# Tuning a minibinder against a sterol carrier protein

Target, a sterol carrier protein from Actinomycetes (possibly a single domain): MLANPRALRITRQSDNLWARILDVQKALEGRAYEVPGEITFTIEDDRMCPANVGTWRLAADGPAAQLSRITGPADLVIDIPALSSLYLGGMSARDLAQAGHLKPLTGDAVGKLARMFRTDPEPHNSFGF

Starting design, a 63-residue minibinder: SIEIDEEDVRPIEPVDRALLRELSERYAGAVRVRNGVLILRPRRGVRLSPYEFDRRLVRRAER

The two are predicted to dock like this:
């Protein structure tokens, strides 16, 4: 059984949807991930939602995803608009990196991010639009 | 139309019905909050970069 039956299924969407993550823990733990893995990232600034600031470890291990705070270095620095676009499937991790919206800190940071946030291009939309 | 997702069990303090109504009116689109994510579908012809939208949203929420 899935550990989180309310997990959102994300498909690739048109560029007419705008997303803004308000609660990074709820958002990332509430999303389905096709590929198990882990990644660490730093959010340096969020004046609207200060609780999002910090260094985080996202781990997906089959039935569950867990976001926890960590100390120490991260795989990359990412801001909320970039993470929000990646979350919804508006831009891929590779596109965000090529546009200069990610600051990779380890050699496989973009690869890890791309694998974890890969979406199935099915036609349904979990947000109800 | 404005829709707030009742399945979000942890309310997010800077976002309330008044802010969601204002966003829908100012950007002429549908607004939803689900799983800690604010989602806006603007009406046809409205285009903002994700960074411009975020900057405007942050300024409004700080008031």
């Amino acid at each position: 059984m899935l550990a989180n039956p309310r997990a959102l299924r994300i498909t690739r969407q048109s560029d007419n949807l705008w997303a803004r993550i308000l609660d990074v823990q709820k958002a990332l733990e509430g999303r389905a991930y096709e590929v198990p893995g882990e990644i660490t990232f730093t959010i340096e600034d969020d004046r609207m939602c200060p609780a999002n600031v910090g260094t985080w470890r996202l781990a997906a291990d089959g039935p569950a995803a867990q976001l926890s705070r960590i100390t120490g270095p991260a795989d990359l620095v990412i801001d909320i608009p970039a993470l929000s676009s990646l979350y919804l499937g508006g831009m891929s991790a590779r596109d965000l990196a090529q546009a200069g919206h990610l600051k990779p800190l380890t050699g496989d940071a973009v690869g890890k991010l791309a694998r974890m946030f890969r979406t199935d291009p099915e036609p349904h939309n979990s947000f109800g639009f | 139309s404005i829709e707030i997702d009742e399945e979000d069990v942890r309310p997010i303090e800077p976002v309330d019905r008044a802010l969601l109504r204002e966003l829908s009116e100012r950007y002429a689109g549908a607004v939803r909050v689900r799983n800690g994510v604010l989602i806006l579908r603007p009406r046809r012809g409205v285009r903002l970069s994700p960074y411009e939208f975020d900057r405007r949203l942050v300024r409004r929420a700080e008031r």

The site centers on the target strand W18 to I21 and the loop residues L22 and D23. Around it lie the target's K26, A27, R47, M48, P81, Y87 and F129. The binder's third strand pairs with the target strand through backbone hydrogen bonds, while its second helix rests against target W18, R20 and P81.

Every structure and binding effect here is computed, not measured. Replacements are always in the binder, and each variant is built on the best design so far.

## 1. Positions 14, 36 and 40

Q: If P14->F, G36->V and L40->F were the only differences from the starting design, would predicted binding remain the same?

A: No, it would fall sharply. Before, binder P14 lies against target M48, G36 makes backbone hydrogen bonds with target L22 and D23, and L40 does so with target W18. The variant has no reliable pose. Glycine allows close backbone approach, so valine may crowd the pairing, but its effect is not isolated.

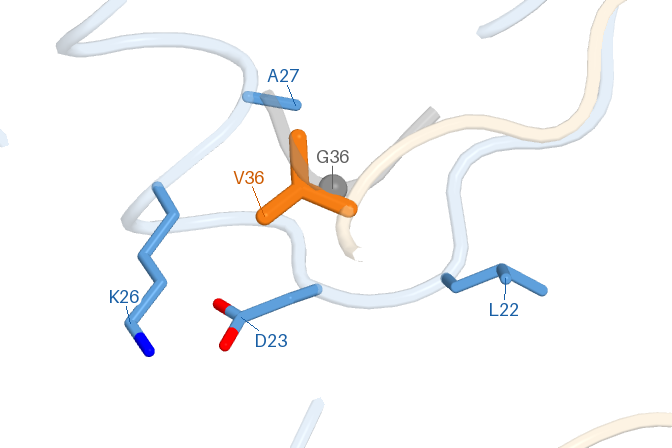
G36->V near target L22, D23, K26 and A27, with the old side chain gray, the new one orange and target residues blue. Throughout, dashed lines are the polar contacts of just the one model drawn; the text counts only contacts that most of the models share.

## 2. Positions 7, 38 and 54

Q: Is the variant with E7->N, L38->R and D54->L predicted to bind better, worse or the same?

A: Much worse. Binder D54 has a salt bridge with target R20, whereas leucine can only pack there. R38 keeps the strand pairing but may bring unwelcome positive charge near the same arginine. Position 7 has little contact either way, and the pose shifts.

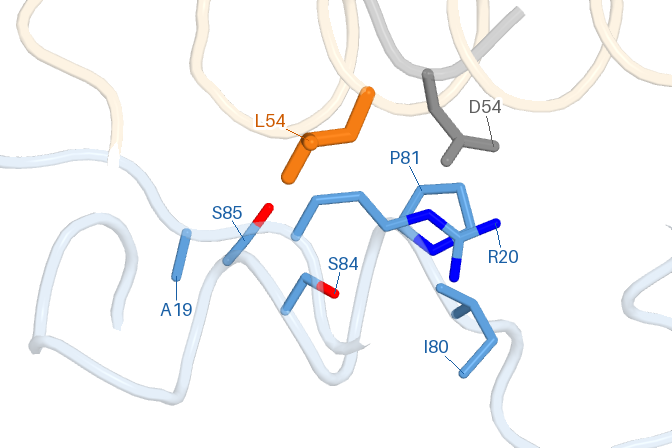
D54->L near target R20, P81 and S84.

## 3. Positions 7, 10, 36 and 40

Q: Do E7->K, R10->F, G36->L and L40->K make the binder stick better in the model?

A: No, predicted binding is far weaker, and no dependable pose emerges. Removing binder R10 should ease repulsion from target K26, but K7 adds positive charge back. G36 and L40 both belong to the backbone pairing, which may not accommodate the new side chains.

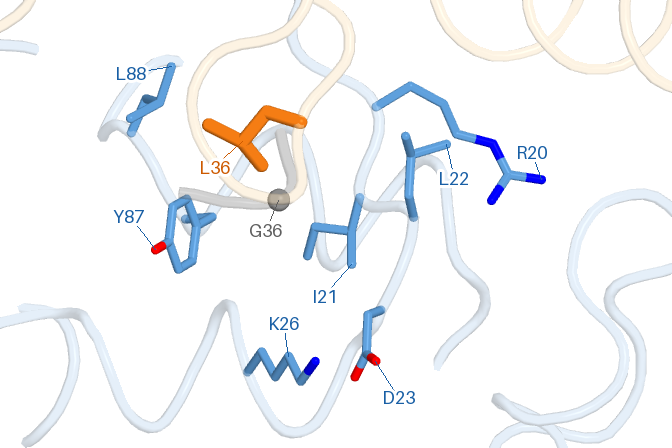
G36->L near target I21, L22, D23 and K26.

## 4. Positions 10, 48 and 54

Q: With R10->K, L48->I and D54->G, would predicted binding stay unchanged?

A: No, it would decrease. Binder K10 avoids target K26, and I48 settles against target W18. However, G54 has no side chain to bridge to target R20 or pack on P81, and the binder's E62 loses its salt bridge with target R47. These losses plausibly outweigh the gains.

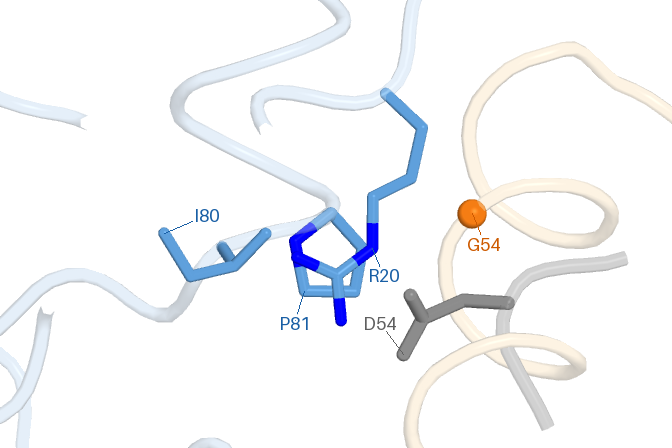
D54->G near target R20, I80 and P81.

## 5. Positions 11, 23, 40 and 53

Q: How does the variant with P11->S, L23->F, L40->A and F53->M rank for predicted binding: better, worse or the same?

A: Better. Binder F23 reaches target W18, which L23 does not. A40 preserves the backbone bond to that tryptophan, M53 still packs against it, and S11 only grazes the target. Smaller residues at 40 and 53 may make room for the new ring. Binder R10 also leaves target K26, while E7 gains a hydrogen bond to it. All four replacements carry forward.

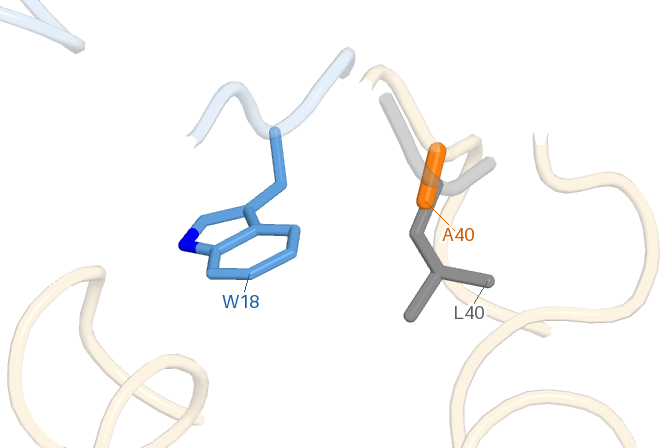
L40->A beside target W18.

## 6. Positions 12, 35, 38 and 58

Q: Are I12->V, N35->R, L38->F and V58->I expected to tighten binding?

A: No, they are predicted to weaken it. Binder V12 gains packing on target L22, R35 keeps the backbone bond to target A27, and F38 trades packing on target W18 for R20. Binder positions 58 and 15 lose touch with target M48. That rearrangement may matter, but no single cause stands out.

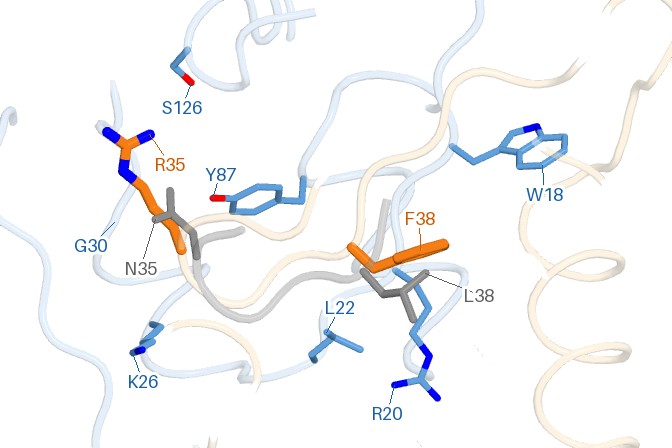
N35->R and L38->F near target W18, R20, L22 and K26.

## 7. Positions 15, 54, 57 and 63

Q: If V15->L, D54->F, L57->I and R63->A were the only differences from the best design so far, would computed binding hold steady?

A: No, it would drop steeply. Binder F54 packs on target W18, R20 and P81 but gives up the salt bridge, and L15 loses valine's contacts with target L22 and M48. Either loss could be costly. I57 packs much as leucine does, and position 63 stays uninvolved.

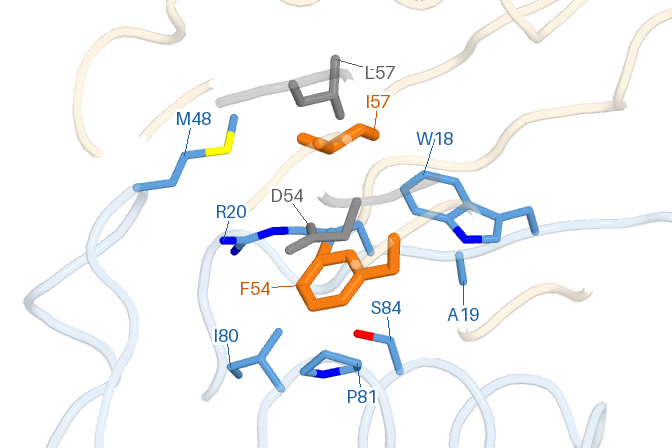
D54->F and L57->I near target W18, R20, M48 and P81.

## 8. Positions 5, 8, 38 and 50

Q: Does the variant with D5->L, D8->P, L38->R and P50->G come out better, worse or the same in predicted binding?

A: Far worse, with no trustworthy pose. Binder D5 has no stable contact to lose, but proline cannot reproduce D8's salt bridge with target K26. R38 puts charge where leucine meets target W18 and L22, and G50 may loosen the second helix.

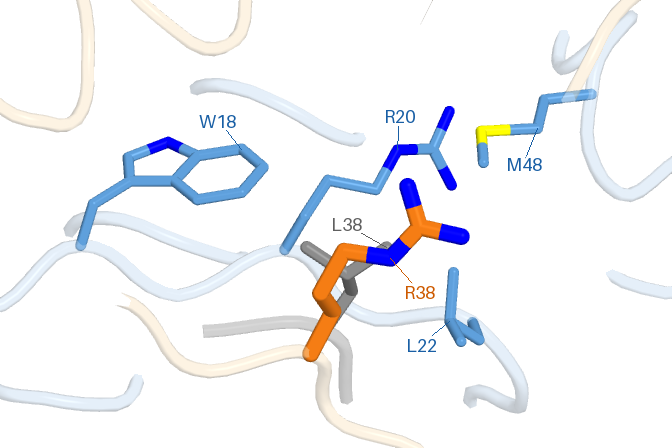
L38->R near target W18, R20, L22 and M48.

## 9. Positions 7, 8, 35 and 38

Q: Would E7->H, D8->N, N35->D and L38->F strengthen predicted binding?

A: No, they would weaken it greatly. Binder E7 and D8 both engage target K26, and neither H7 nor N8 holds a contact. D35 and F38 retain their backbone bonds, and F38 adds packing on target R20. Losing the acidic pair beside the lysine is therefore a likely contributor.

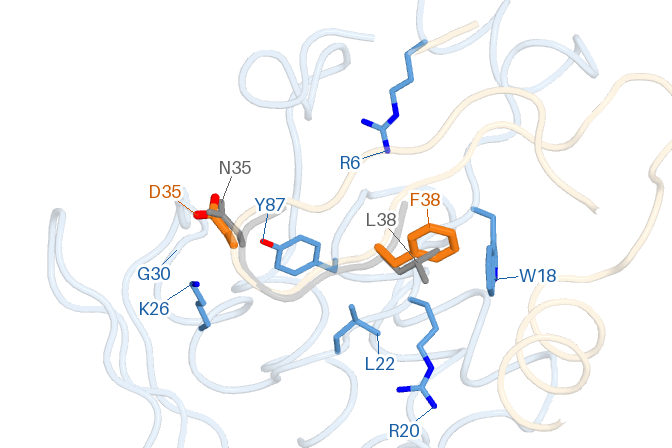
L38->F and N35->D near target W18, R20, L22 and K26.

## 10. Positions 37, 38, 42 and 50

Q: Would predicted binding remain the same after V37->I, L38->M, P42->R and P50->A?

A: No, it would decline. Binder I37 exchanges packing on target A27 for A19, M38 adds target R20, and R42 gains a backbone bond to target N16. Binder position 50 loses its hydrogen bond to target W18, and E7 its bond to target K26. These mixed changes do not clearly explain the result.

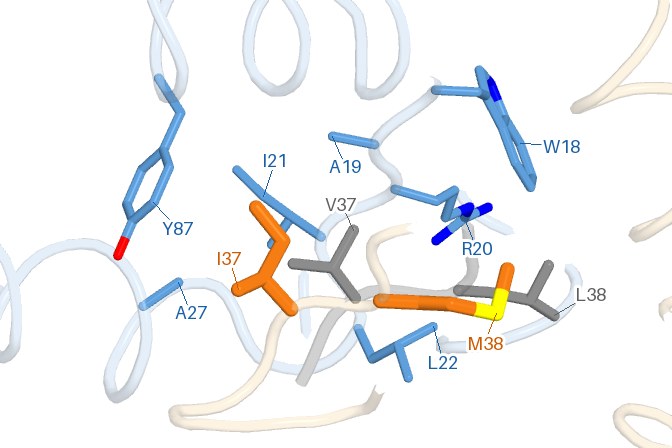
V37->I and L38->M near target A19, R20, I21, L22 and Y87.

## 11. Positions 35, 38 and 57

Q: Is the variant with N35->L, L38->E and L57->Y modelled as a better, worse or equal binder?

A: Much worse. Binder L35 and Y57 add packing on target G30 and R20, respectively. E38 forms no salt bridge with target R20 and loses leucine's contact with W18, suggesting that charge suits this spot poorly. The pose moves, and binder E7 and D8 release target K26.

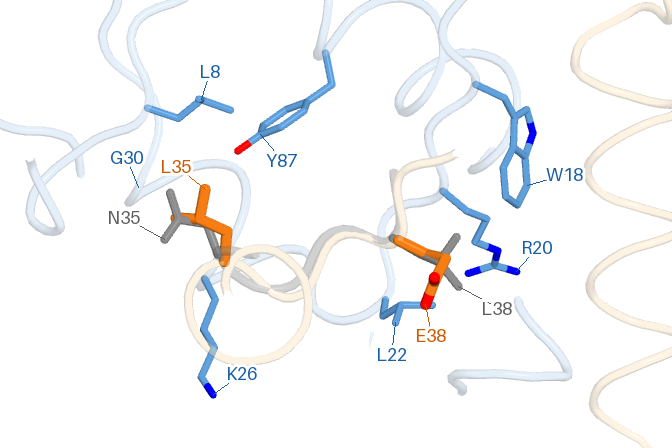
N35->L and L38->E near target W18, R20, L22 and G30.

## 12. Positions 7, 36 and 62

Q: Do E7->Y, G36->Y and E62->Q help the modelled binder hold the target?

A: No, predicted binding suffers badly. Binder Y36 keeps the backbone bonds and lies against target D23 and K26, while Y7 and D8 lose their hold on that lysine. The ring at 36 may obstruct the approach to it. Position 62 has no lasting contact before or after.

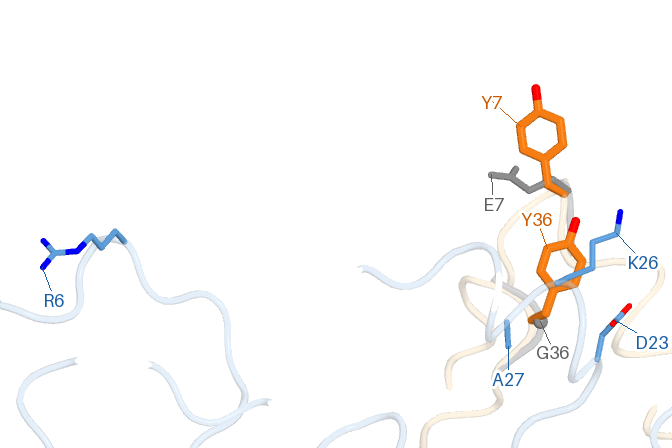
G36->Y and E7->Y near target D23, K26 and A27.

## 13. Positions 38, 54 and 58

Q: If L38->F, D54->H and V58->R were the only differences from the best design so far, would predicted binding remain the same?

A: No, it would rise substantially. Binder H54 gives up the salt bridge but hydrogen-bonds to the backbone of target A19 and packs on R20 and P81. F38 lies on target R20 and L22, and a flat ring suits arginine's flat tip. R58 lacks valine's contact with target M48, but binder I12 picks that residue up, and E7 forms a salt bridge with target K26. Since F38 also appears in losing variants, the credit belongs to the combination. All three replacements carry forward.

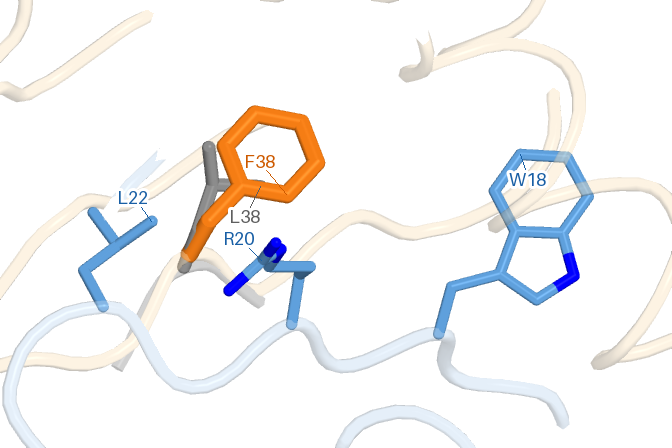
L38->F near target W18, R20 and L22.

## 14. Positions 30, 38 and 54

Q: Is predicted binding better, worse or the same with A30->L, F38->D and H54->Y?

A: Far worse, and the pose becomes uncertain. Aspartate cannot supply binder F38's broad packing on target R20 and L22. Tyrosine may be too long for H54's place by target A19, and leucine may crowd target F129, which binder A30 touches.

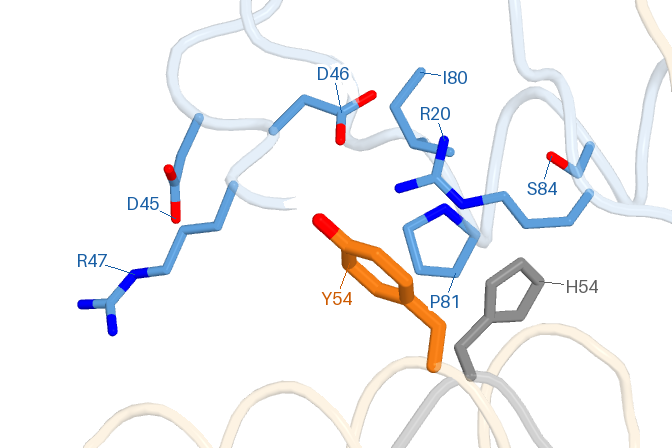
H54->Y near target R20, I80, P81 and S84.

## 15. Positions 35, 48 and 54

Q: Are N35->E, L48->W and H54->F predicted to improve the binder's grip?

A: No, they weaken it markedly in the model. Binder E35 loses the backbone bond to target A27, and W48 loses leucine's hydrogen bond and packing with target W18. F54 still meets target R20, but its nonpolar ring cannot bond to A19. Each loss may contribute.

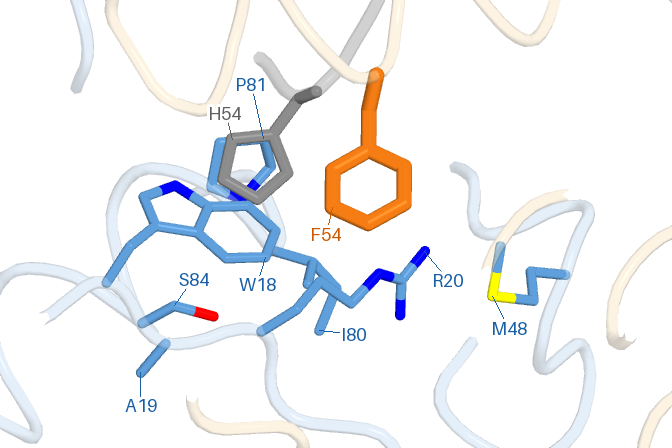
H54->F near target W18, A19, R20 and P81.

## 16. Positions 32, 40 and 54

Q: Would R32->K, A40->G and H54->T leave computed binding where it is?

A: No, it would fall a long way. Binder T54 retains the bond to target A19, so that bond alone is not enough. G40 still pairs with target W18 but may make the strand too flexible. Binder K32 and I39 lose contact with target F129.

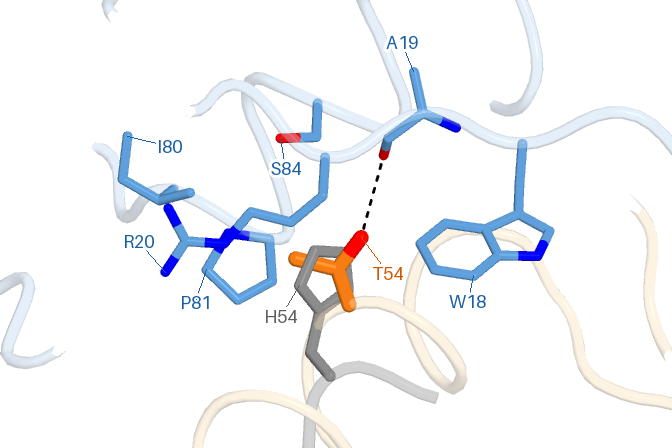
H54->T near target A19, R20, I80 and P81.

## 17. Positions 7, 27 and 32

Q: For predicted binding, is the variant with E7->F, Y27->L and R32->K better, worse or the same?

A: Much worse. Binder F7 cannot form a salt bridge with target K26, and D8's bridge goes too. L27 misses target W18, which tyrosine reaches, and the pose shifts. K32 keeps target F129 and bonds to the F127 backbone, so the other replacements look more responsible.

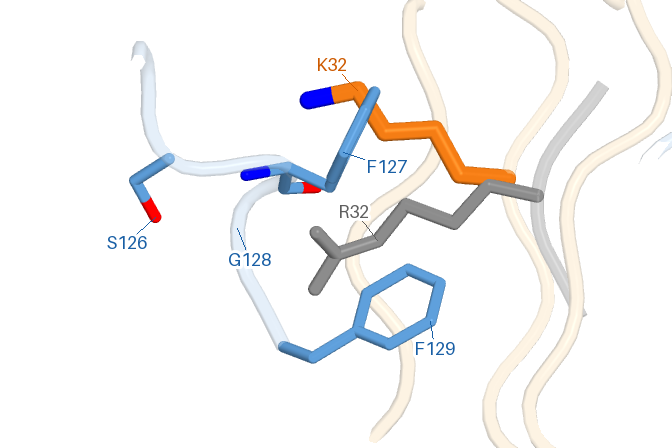
R32->K near target F127, G128 and F129.

## 18. Positions 41, 48 and 51

Q: Do R41->M, L48->E and Y51->W make the binder stick better in the prediction?

A: No, computed binding is far poorer. Binder M41 keeps target L17 but loses F129, and E48 only brushes target W18, which leucine holds closely. W51 gains packing on target A19, R20 and P81, but may displace binder H54, whose bond to A19 disappears as the pose shifts.

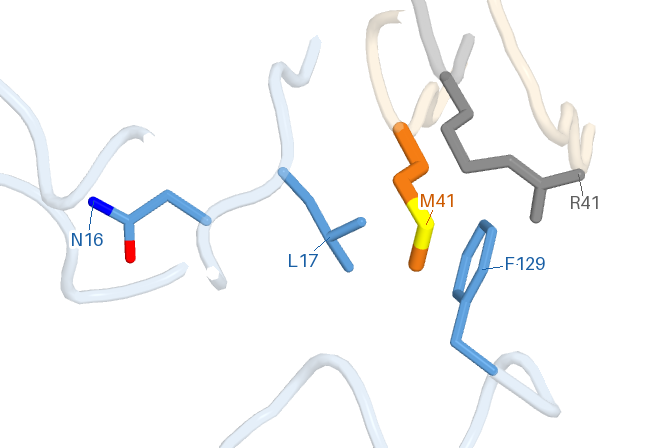
R41->M near target N16, L17 and F129.

## The resulting design

Variant 13 is the overall best, predicted to bind far better than the start, with a confidently modelled interface. It carries P11->S, L23->F, L38->F, L40->A, F53->M, D54->H and V58->R.

Final sequence: SIEIDEEDVRSIEPVDRALLREFSERYAGAVRVRNGVFIARPRRGVRLSPYEMHRRLRRRAER

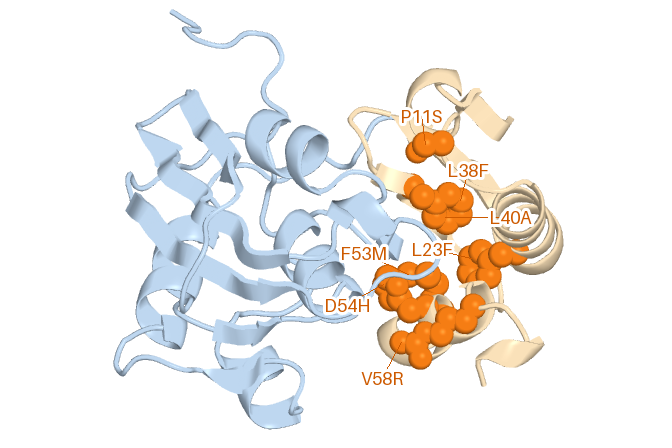
The final complex, with the target pale blue, the binder pale orange and side chains that differ from the start as orange spheres.

## What this target wants

The predictions favor a binder whose positions 35 to 40 pair backbone to backbone with the target, with glycine at 36, phenylalanine at 38 and alanine at 40. They favor nonpolar and aromatic side chains around target W18, supplied by binder F23, Y27, L48 and M53. Histidine at 54 combines a polar bond to target A19 with packing on R20 and P81. Acids at binder positions 7 and 8 meet target K26, while binder A30, R32, I39 and R41 cover target F129.

The predictions disfavor a side chain at 36, charge at 38, purely nonpolar residues at 54 and loss of the acids near target K26. Because replacements always come in groups, these preferences are inferences from recurring patterns.